The target is a transcriptional regulator with an XRE-family HTH domain, from Planctomycetota.

Target sequence: MKQVDVKAKFGQRLRDIRNQMGWSQEHLAAVVGLDRSYVGGVERGERNISIENICKLAEALEINPAVLFEQWGT

Starting nanobody, numbered sequentially along the chain: QVQLQESGGGLVQPGGSLRLSCAASGSITSDNSMGWYRQVPGKERELVATITALGRLYFADSARGRFTISRGNAKNTVYLQMNNLKPEDTAVYYCWSWNRITLEPATWGQGTQVTVSS

In silico complex, binder last:
């Protein structure tokens, strides 16, 4: 059996937070300085995001990076 | 619980200006981002401008250079100054707010109509 897909869990958490604040993927990408396709791939669990990019996302959302690792149970 | 009330919409000629205001009541703090979205019937809401909790400004390409956003000293009011308005700016404009600490879903106002008649 495969272990929990951490890329998918992270991606869903990022999408949830982005949706809660009402931002599009395009807007989040622009704020972070990343490509729109990269942000989309992260949210779909298709990319193994680096710790540096995780911190850039958290900074753009003005949240603690730890928030992106919470509530992976849904 | 936050409630948002927009004002300042109306009918304006092309090239004209309008200033939208949004007053928040309830638990708005310095941890809230605020901003403006707009919606044309049949289309998705689109971002117009945001001022983040830490004071950073973001604008849609269609707004950049023509619109400015500012926030009142008490942080519970946001303004959108719209200059050189065009017919394609016609939409319902919604105030928006989101708290980066509570992470609850964003709060939206009821909307104010902006009509730019050709």
């Amino acid at each position: 059996m495969k272990q929990v897909d951490v890329k998918a869990k992270f991606g869903q958490r990022l999408r949830d937070i982005r949706n809660q604040m009402g931002w599009s993927q395009e807007h989040l990408a622009a704020v972070v300085g990343l490509d729109r396709s990269y942000v989309g791939g992260v949210e779909r669990g298709e990319r193994n995001i680096s710790i540096e990019n995780i911190c850039k996302l958290a900074e753009a959302l003005e949240i603690n990076p730890a928030v992106l690792f919470e509530q992976w149970g849904t | 619980q936050v409630q948002l009330q927009e004002s300042g919409g109306g009918l304006v000629q092309p090239g004209g200006s309008l200033r939208l205001s949004c007053a928040a009541s309830g638990s708005i703090t310095s941890d809230n981002s605020m901003g403006w979205y707009r919606q044309v019937p049949g289309k998705e809401r689109e971002l117009v401008a945001t001022i983040t909790a830490l004071g950073r400004l973001y604008f849609a390409d269609s707004a950049r250079g023509r619109f400015t956003i500012s926030r009142g000293n008490a942080k519970n009011t946001v303004y959108l100054q719209m200059n050189n308005l065009k017919p394609e700016d016609t939409a319902v404009y919604y105030c928006w707010s989101w708290n980066r600490i509570t992470l609850e879903p964003a709060t939206w106002g009821q909307g104010t109509q902006v009509t730019v008649s050709s």

Every structure and outcome here is a computed prediction, not a laboratory measurement.

What happens to binding with Ser33Asn, at a CDR1 serine that has no steady contact with the target? Binding is predicted to weaken, so the starting design remains the incumbent, the best so far. Asn33 only grazes the target's Met21, Leu61 and Glu62. It probably brings a polar amide near greasy side chains without gaining a hydrogen bond.

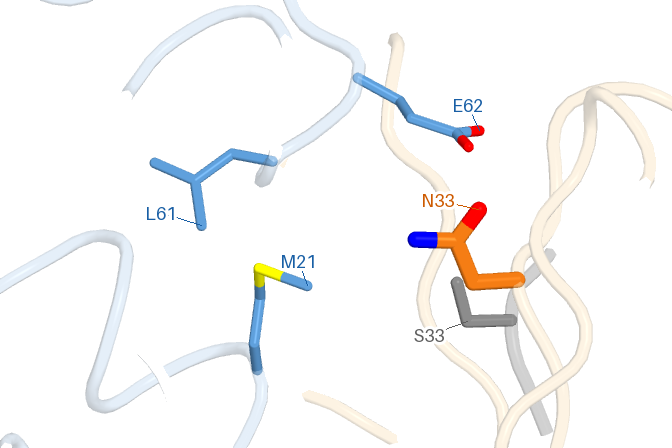
Ser33Asn near the target's Met21, Leu61 and Glu62, with the old side chain gray, the new one orange and target residues blue. Throughout, dashed lines are the polar contacts of just the one model drawn; the text goes by what most predictions agree on, which may be fewer bonds.

Is Leu54Arg a stronger binder, given that this CDR2 leucine rests against the target's Glu62 and hydrogen-bonds to it through its backbone? No, it is predicted to bind about as well, and the leucine stays. Arg54 keeps both contacts and adds a salt bridge to the target's Glu59, which may be too exposed to water to count for much.

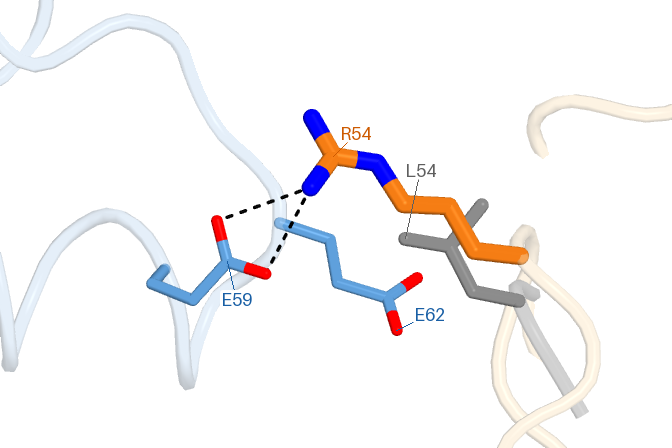
Leu54Arg with the target's Glu59 and Glu62.

Does Thr50Ser, trimming a CDR2 residue that just brushes the target's Trp23 and His27, compromise binding? No, modelled binding is intact, though no better, so Thr50 stays. Ser50 has no steady contact, while the binder's Tyr37 and Ala106 gain hydrogen bonds to the target's Met21 and Gln20, respectively. The threonine's methyl group apparently contributes little.

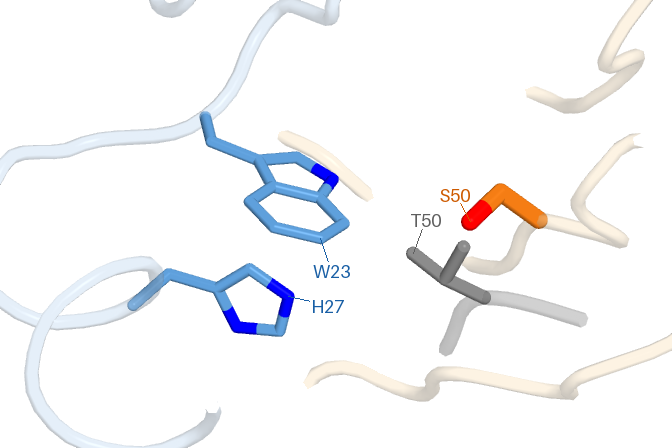
Thr50Ser with the target's Trp23 and His27.

Thr52, in CDR2, lies against the target's Glu62 and hydrogen-bonds to it. Is Thr52Ser an improvement over the incumbent? Yes, it is a predicted improvement and becomes the new incumbent. Ser52 keeps the hydrogen bond but not the packing, and the binder's Trp98 loses contact with the target's Gln20. These losses don't explain the gain, though a smaller side chain may let the hydroxyl settle more comfortably.

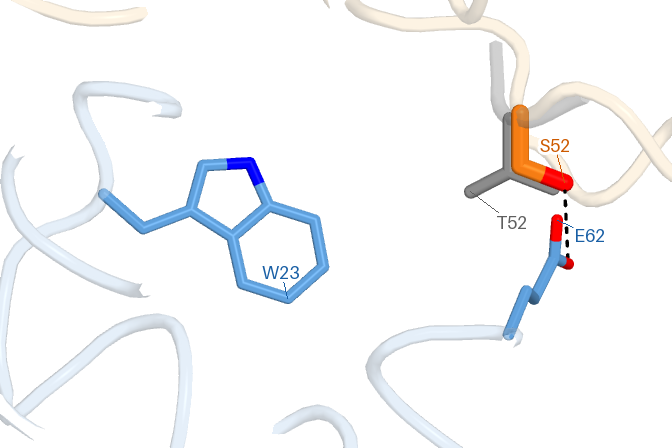
Thr52Ser with the target's Trp23 and Glu62.

Would you expect Ser33Phe, a large ring in place of the CDR1 serine that lacks steady contacts, to loosen the binder's hold? No, the predicted hold tightens greatly, and this design takes over as the incumbent. Phe33 packs against the target's Trp23, Leu61 and Glu62, and the binder's Trp96 now meets Trp23 too. The ring probably fills a largely hydrophobic space that serine left empty.

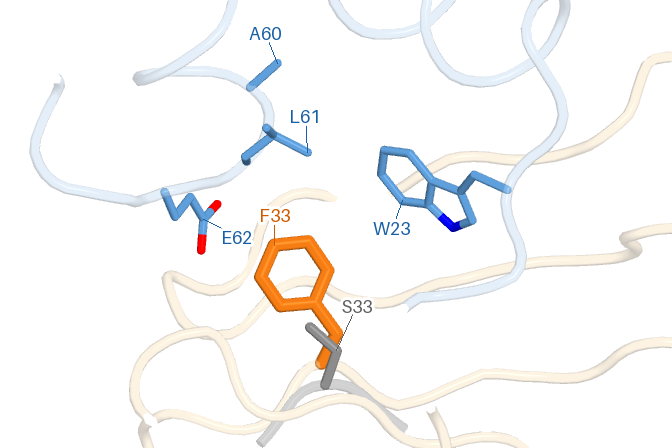
Ser33Phe with the target's Trp23, Ala60, Leu61 and Glu62.

In CDR3, Arg100 leans on the target's Glu62 and hydrogen-bonds to its backbone. What is the impact of Arg100Asp? Predicted binding strength falls sharply, and the substitution is dropped. Asp100 still touches Glu62, but it loses the hydrogen bond and sets one negative charge beside another. Both changes are likely to hurt.

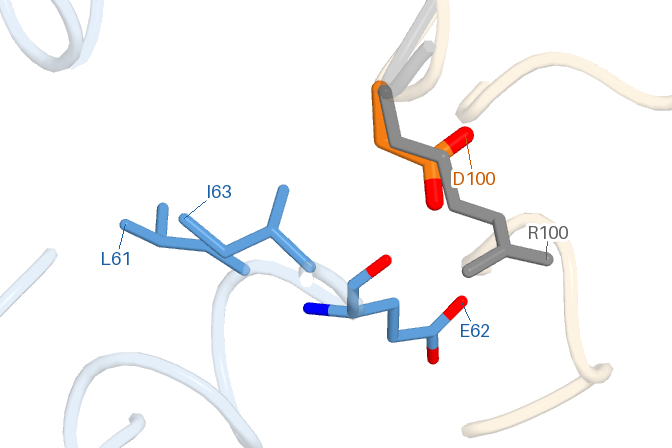
Arg100Asp with the target's Leu61, Glu62 and Ile63.

What happens if uncharged valine replaces that same arginine at the target's Glu62, giving Arg100Val? Binding gets much weaker in the prediction, so Arg100 stays. Val100 sits against Glu62 without the hydrogen bond. Since there is no charge repulsion here, the missing bond looks like the problem valine and aspartate share.

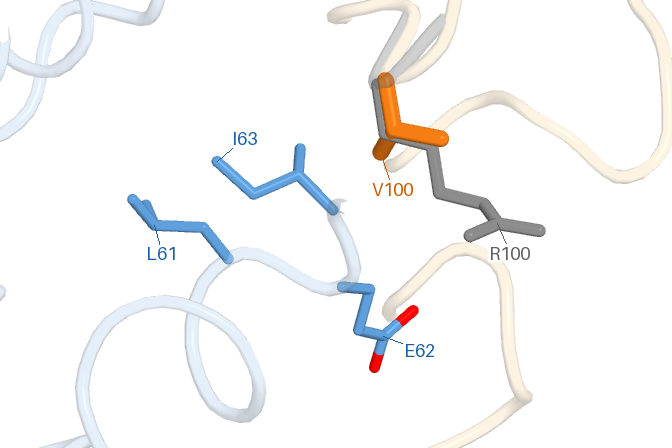
Arg100Val with the target's Leu61, Glu62 and Ile63.

Trp96, in CDR3, hydrogen-bonds to the backbone of the target's Met21 and packs against its Trp23. Is Trp96Arg a stronger binder? No, it is predicted to be far weaker and is discarded. Arg96 bonds to the backbone of the target's Gln20 and Met21 and touches Met21 and Gly22, but not Trp23. The binder's Phe33 gains contact with Met21, while its Pro105 loses Gln20. Extra hydrogen bonds seem a poor trade for a broad aromatic ring, and partly burying a charge may add to the cost.

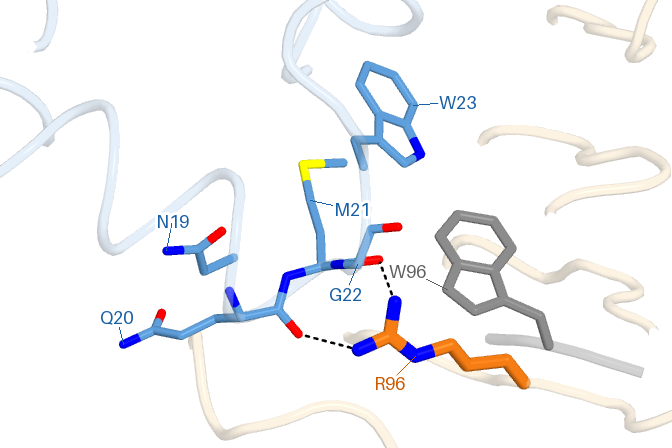
Trp96Arg with the target's Asn19, Gln20, Met21, Gly22 and Trp23.

Does Phe33Met, replacing the ring that lies against the target's Trp23, Leu61 and Glu62, compromise binding? Yes, computed binding suffers, and the incumbent stands. Met33 touches the target's Met21 and Trp23 but gives up Leu61 and Glu62. Being hydrophobic appears insufficient: a flexible chain probably fills this space less well than a flat ring.

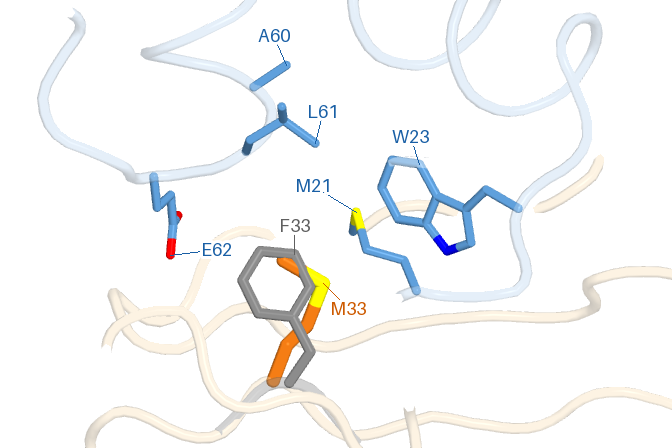
Phe33Met with the target's Met21, Trp23, Ala60, Leu61 and Glu62.

Tyr58, in CDR2, covers the target's His27, Ala30 and Val31. Does Tyr58Phe improve on the incumbent? No, the two are predicted to be on par, and Tyr58 is retained. Phe58 covers the same residues, and the binder's framework Tyr37 picks up a hydrogen bond to the target's Trp23. At position 58 the ring seems to do the work, with the hydroxyl dispensable.

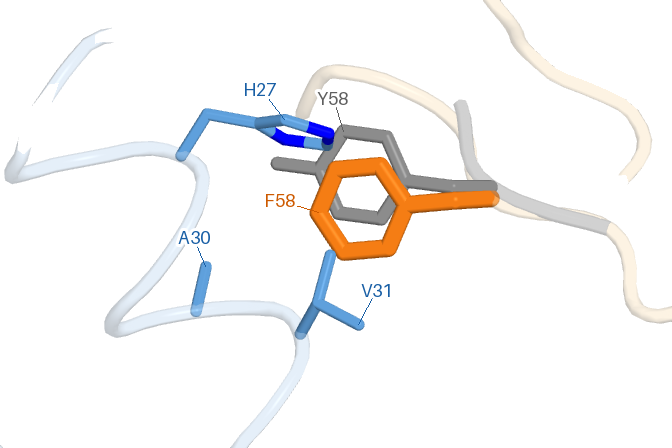
Tyr58Phe with the target's His27, Ala30 and Val31.

Would you expect Arg100Asn to loosen the hold, given the arginine's packing and hydrogen bond at the target's Glu62? No, the modelled hold is essentially unchanged, and the incumbent keeps Arg100. Asn100 loses the packing but preserves the bond to the Glu62 backbone. Arginine and asparagine side chains can donate a hydrogen bond, whereas valine and charged aspartate cannot, which suggests that a donor matters more than positive charge.

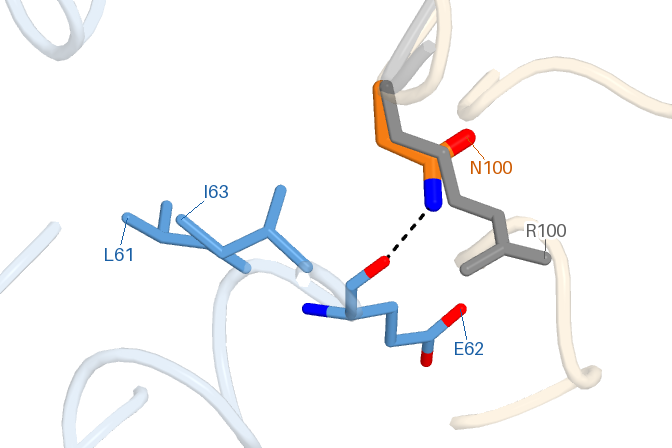
Arg100Asn with the target's Leu61, Glu62 and Ile63.

Leu103, in CDR3, only skims the target's Arg13, Gln20, Ile63 and Val67. How does Leu103Lys affect binding strength? It is predicted to decrease, so the leucine remains. Lys103 packs against Val67, but its charge may be unwelcome near that hydrophobic surface and the positive Arg13.

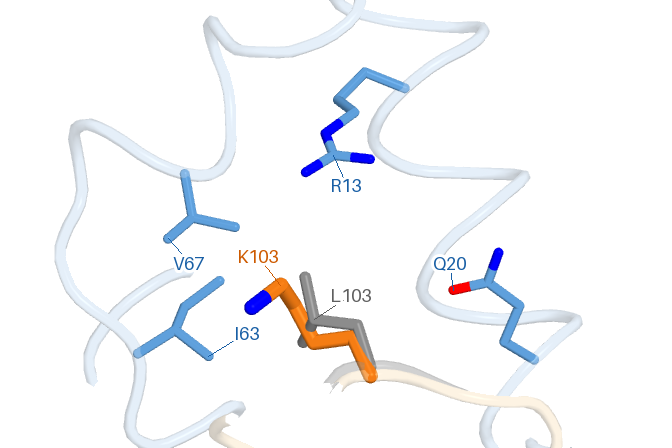
Leu103Lys with the target's Arg13, Gln20, Ile63 and Val67.

What happens with Phe33Tyr, which adds a hydroxyl to the ring contacting the target's Trp23, Leu61 and Glu62? Predicted binding becomes much weaker, and Phe33 stays. Tyr33 packs against the target's Met21 and Trp23 and hydrogen-bonds to the Leu61 backbone, but no longer packs against Leu61 or Glu62. The binder's Arg56 gains a salt bridge to Glu62, and its Pro105 loses the target's Gln20. Making room for the hydroxyl may push the ring out of its favored position.

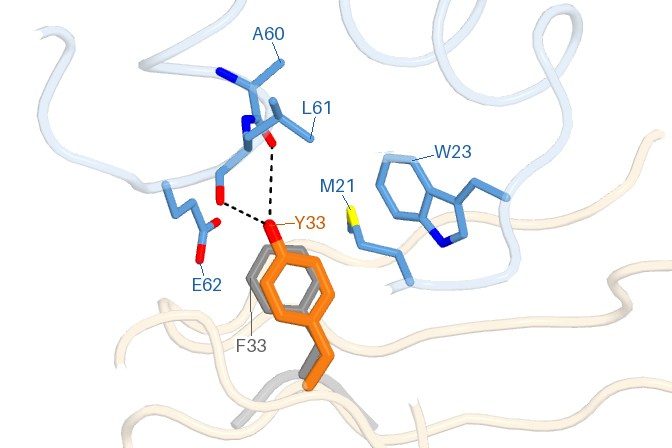
Phe33Tyr with the target's Met21, Trp23, Ala60, Leu61 and Glu62.

Is Phe33His, with a smaller, polar ring at that same patch of the target's Trp23, Leu61 and Glu62, a stronger binder? No, it is computed to be weaker and is set aside. His33 bonds to the Leu61 backbone and touches Glu62 but loses Trp23, to which the binder's Tyr37 now hydrogen-bonds. As with tyrosine, a new polar bond apparently cannot replace phenylalanine's nonpolar fit.

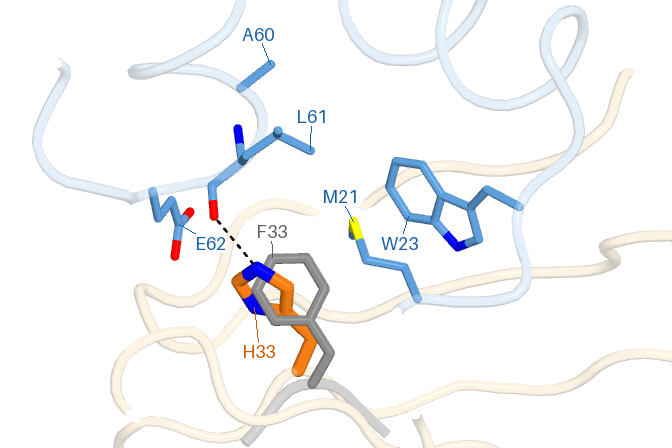
Phe33His with the target's Met21, Trp23, Ala60, Leu61 and Glu62.

In the incumbent, CDR2's Thr50 has no steady contact with the target. Does Thr50Tyr compromise binding? It doesn't; it strengthens predicted binding, and this design becomes the incumbent. Tyr50 packs against the target's Trp23 and His27 and hydrogen-bonds to His27. The binder's Phe33 loses contact with the target's Leu61, and its Trp96 with Trp23, yet bridging a gap that threonine and serine leave open seems to outweigh those losses.

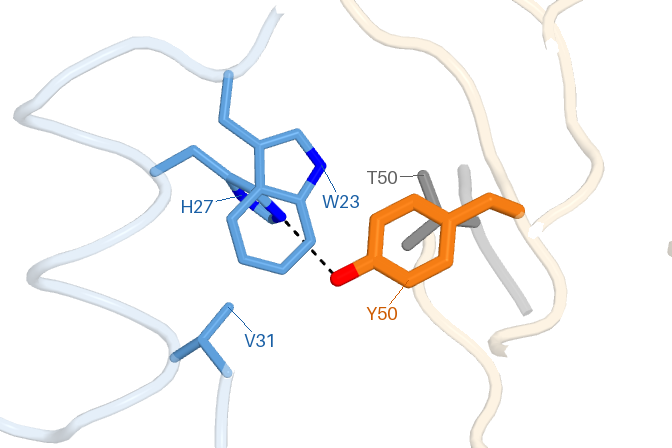
Thr50Tyr with the target's Trp23, His27 and Val31.

With Tyr50 in place, Leu54 still has its packing and backbone hydrogen bond at the target's Glu62. Is Leu54Arg an improvement in this setting? No, it is on par in the prediction and is not carried forward. Arg54 keeps both contacts, this time without a salt bridge to the target's Glu59. Both comparisons suggest that position 54 acts mainly through its backbone.

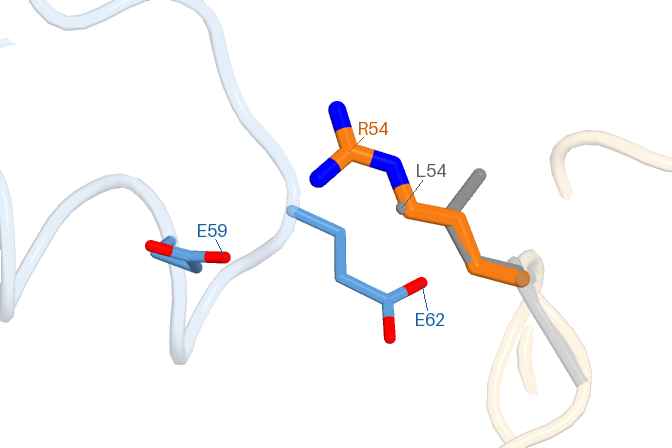
Leu54Arg with the target's Glu59 and Glu62.

Ala106, in CDR3, touches the target's Met21 and shares a backbone-to-backbone hydrogen bond with its Gln20. Would you expect Ala106Ser to loosen the hold? No, the predicted hold is about the same, and Ala106 stays. Ser106 keeps those contacts and adds hydrogen bonds to the backbone of Gln20 and Met21, which may merely replace bonds to water.

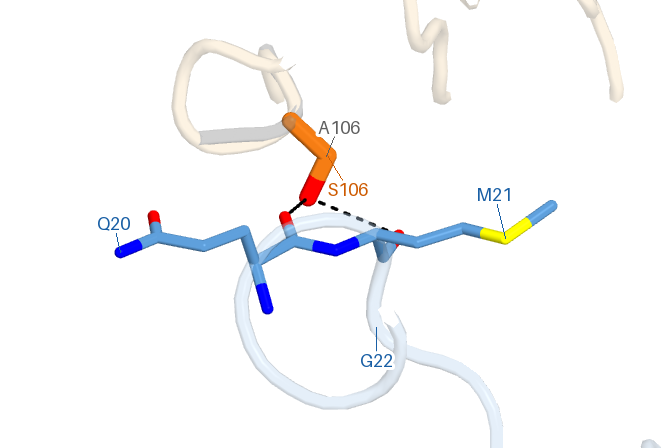
Ala106Ser with the target's Gln20, Met21 and Gly22.

The best design overall carries Ser33Phe + Thr50Tyr + Thr52Ser. It is predicted to bind far better than the starting nanobody, with a confidently modelled interface.

Final sequence: QVQLQESGGGLVQPGGSLRLSCAASGSITSDNFMGWYRQVPGKERELVAYISALGRLYFADSARGRFTISRGNAKNTVYLQMNNLKPEDTAVYYCWSWNRITLEPATWGQGTQVTVSS

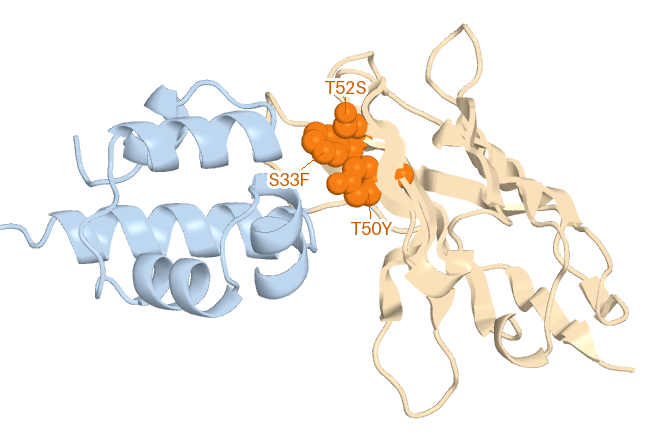
The final complex, with the target pale blue, the binder pale orange and the side chains that differ from the start as orange spheres.

Against this target, the predictions favor aromatic side chains around its Met21, Trp23 and His27. The binder does best with phenylalanine at 33, tyrosine at 50 and tryptophan at 96, while either tyrosine or phenylalanine serves at 58. Its Trp98 against the target's Ile17 and Met21, and its framework contacts through Tyr37 and Leu47, also belong to the interface but were not varied.

The target's Glu62 is the polar anchor. The predictions favor meeting it with a small hydroxyl at binder position 52 and a hydrogen-bond donor, arginine or asparagine, at 100, alongside the backbone bonds from 53 and 54 and the salt bridge from Arg56.

They disfavor polar or flexible residues at 33, even tyrosine, as well as arginine at 96, lysine at 103, and aspartate or valine at 100. Added polar contacts at 54 and 106 bring no predicted gain, whereas filling empty space with a well-fitting ring does.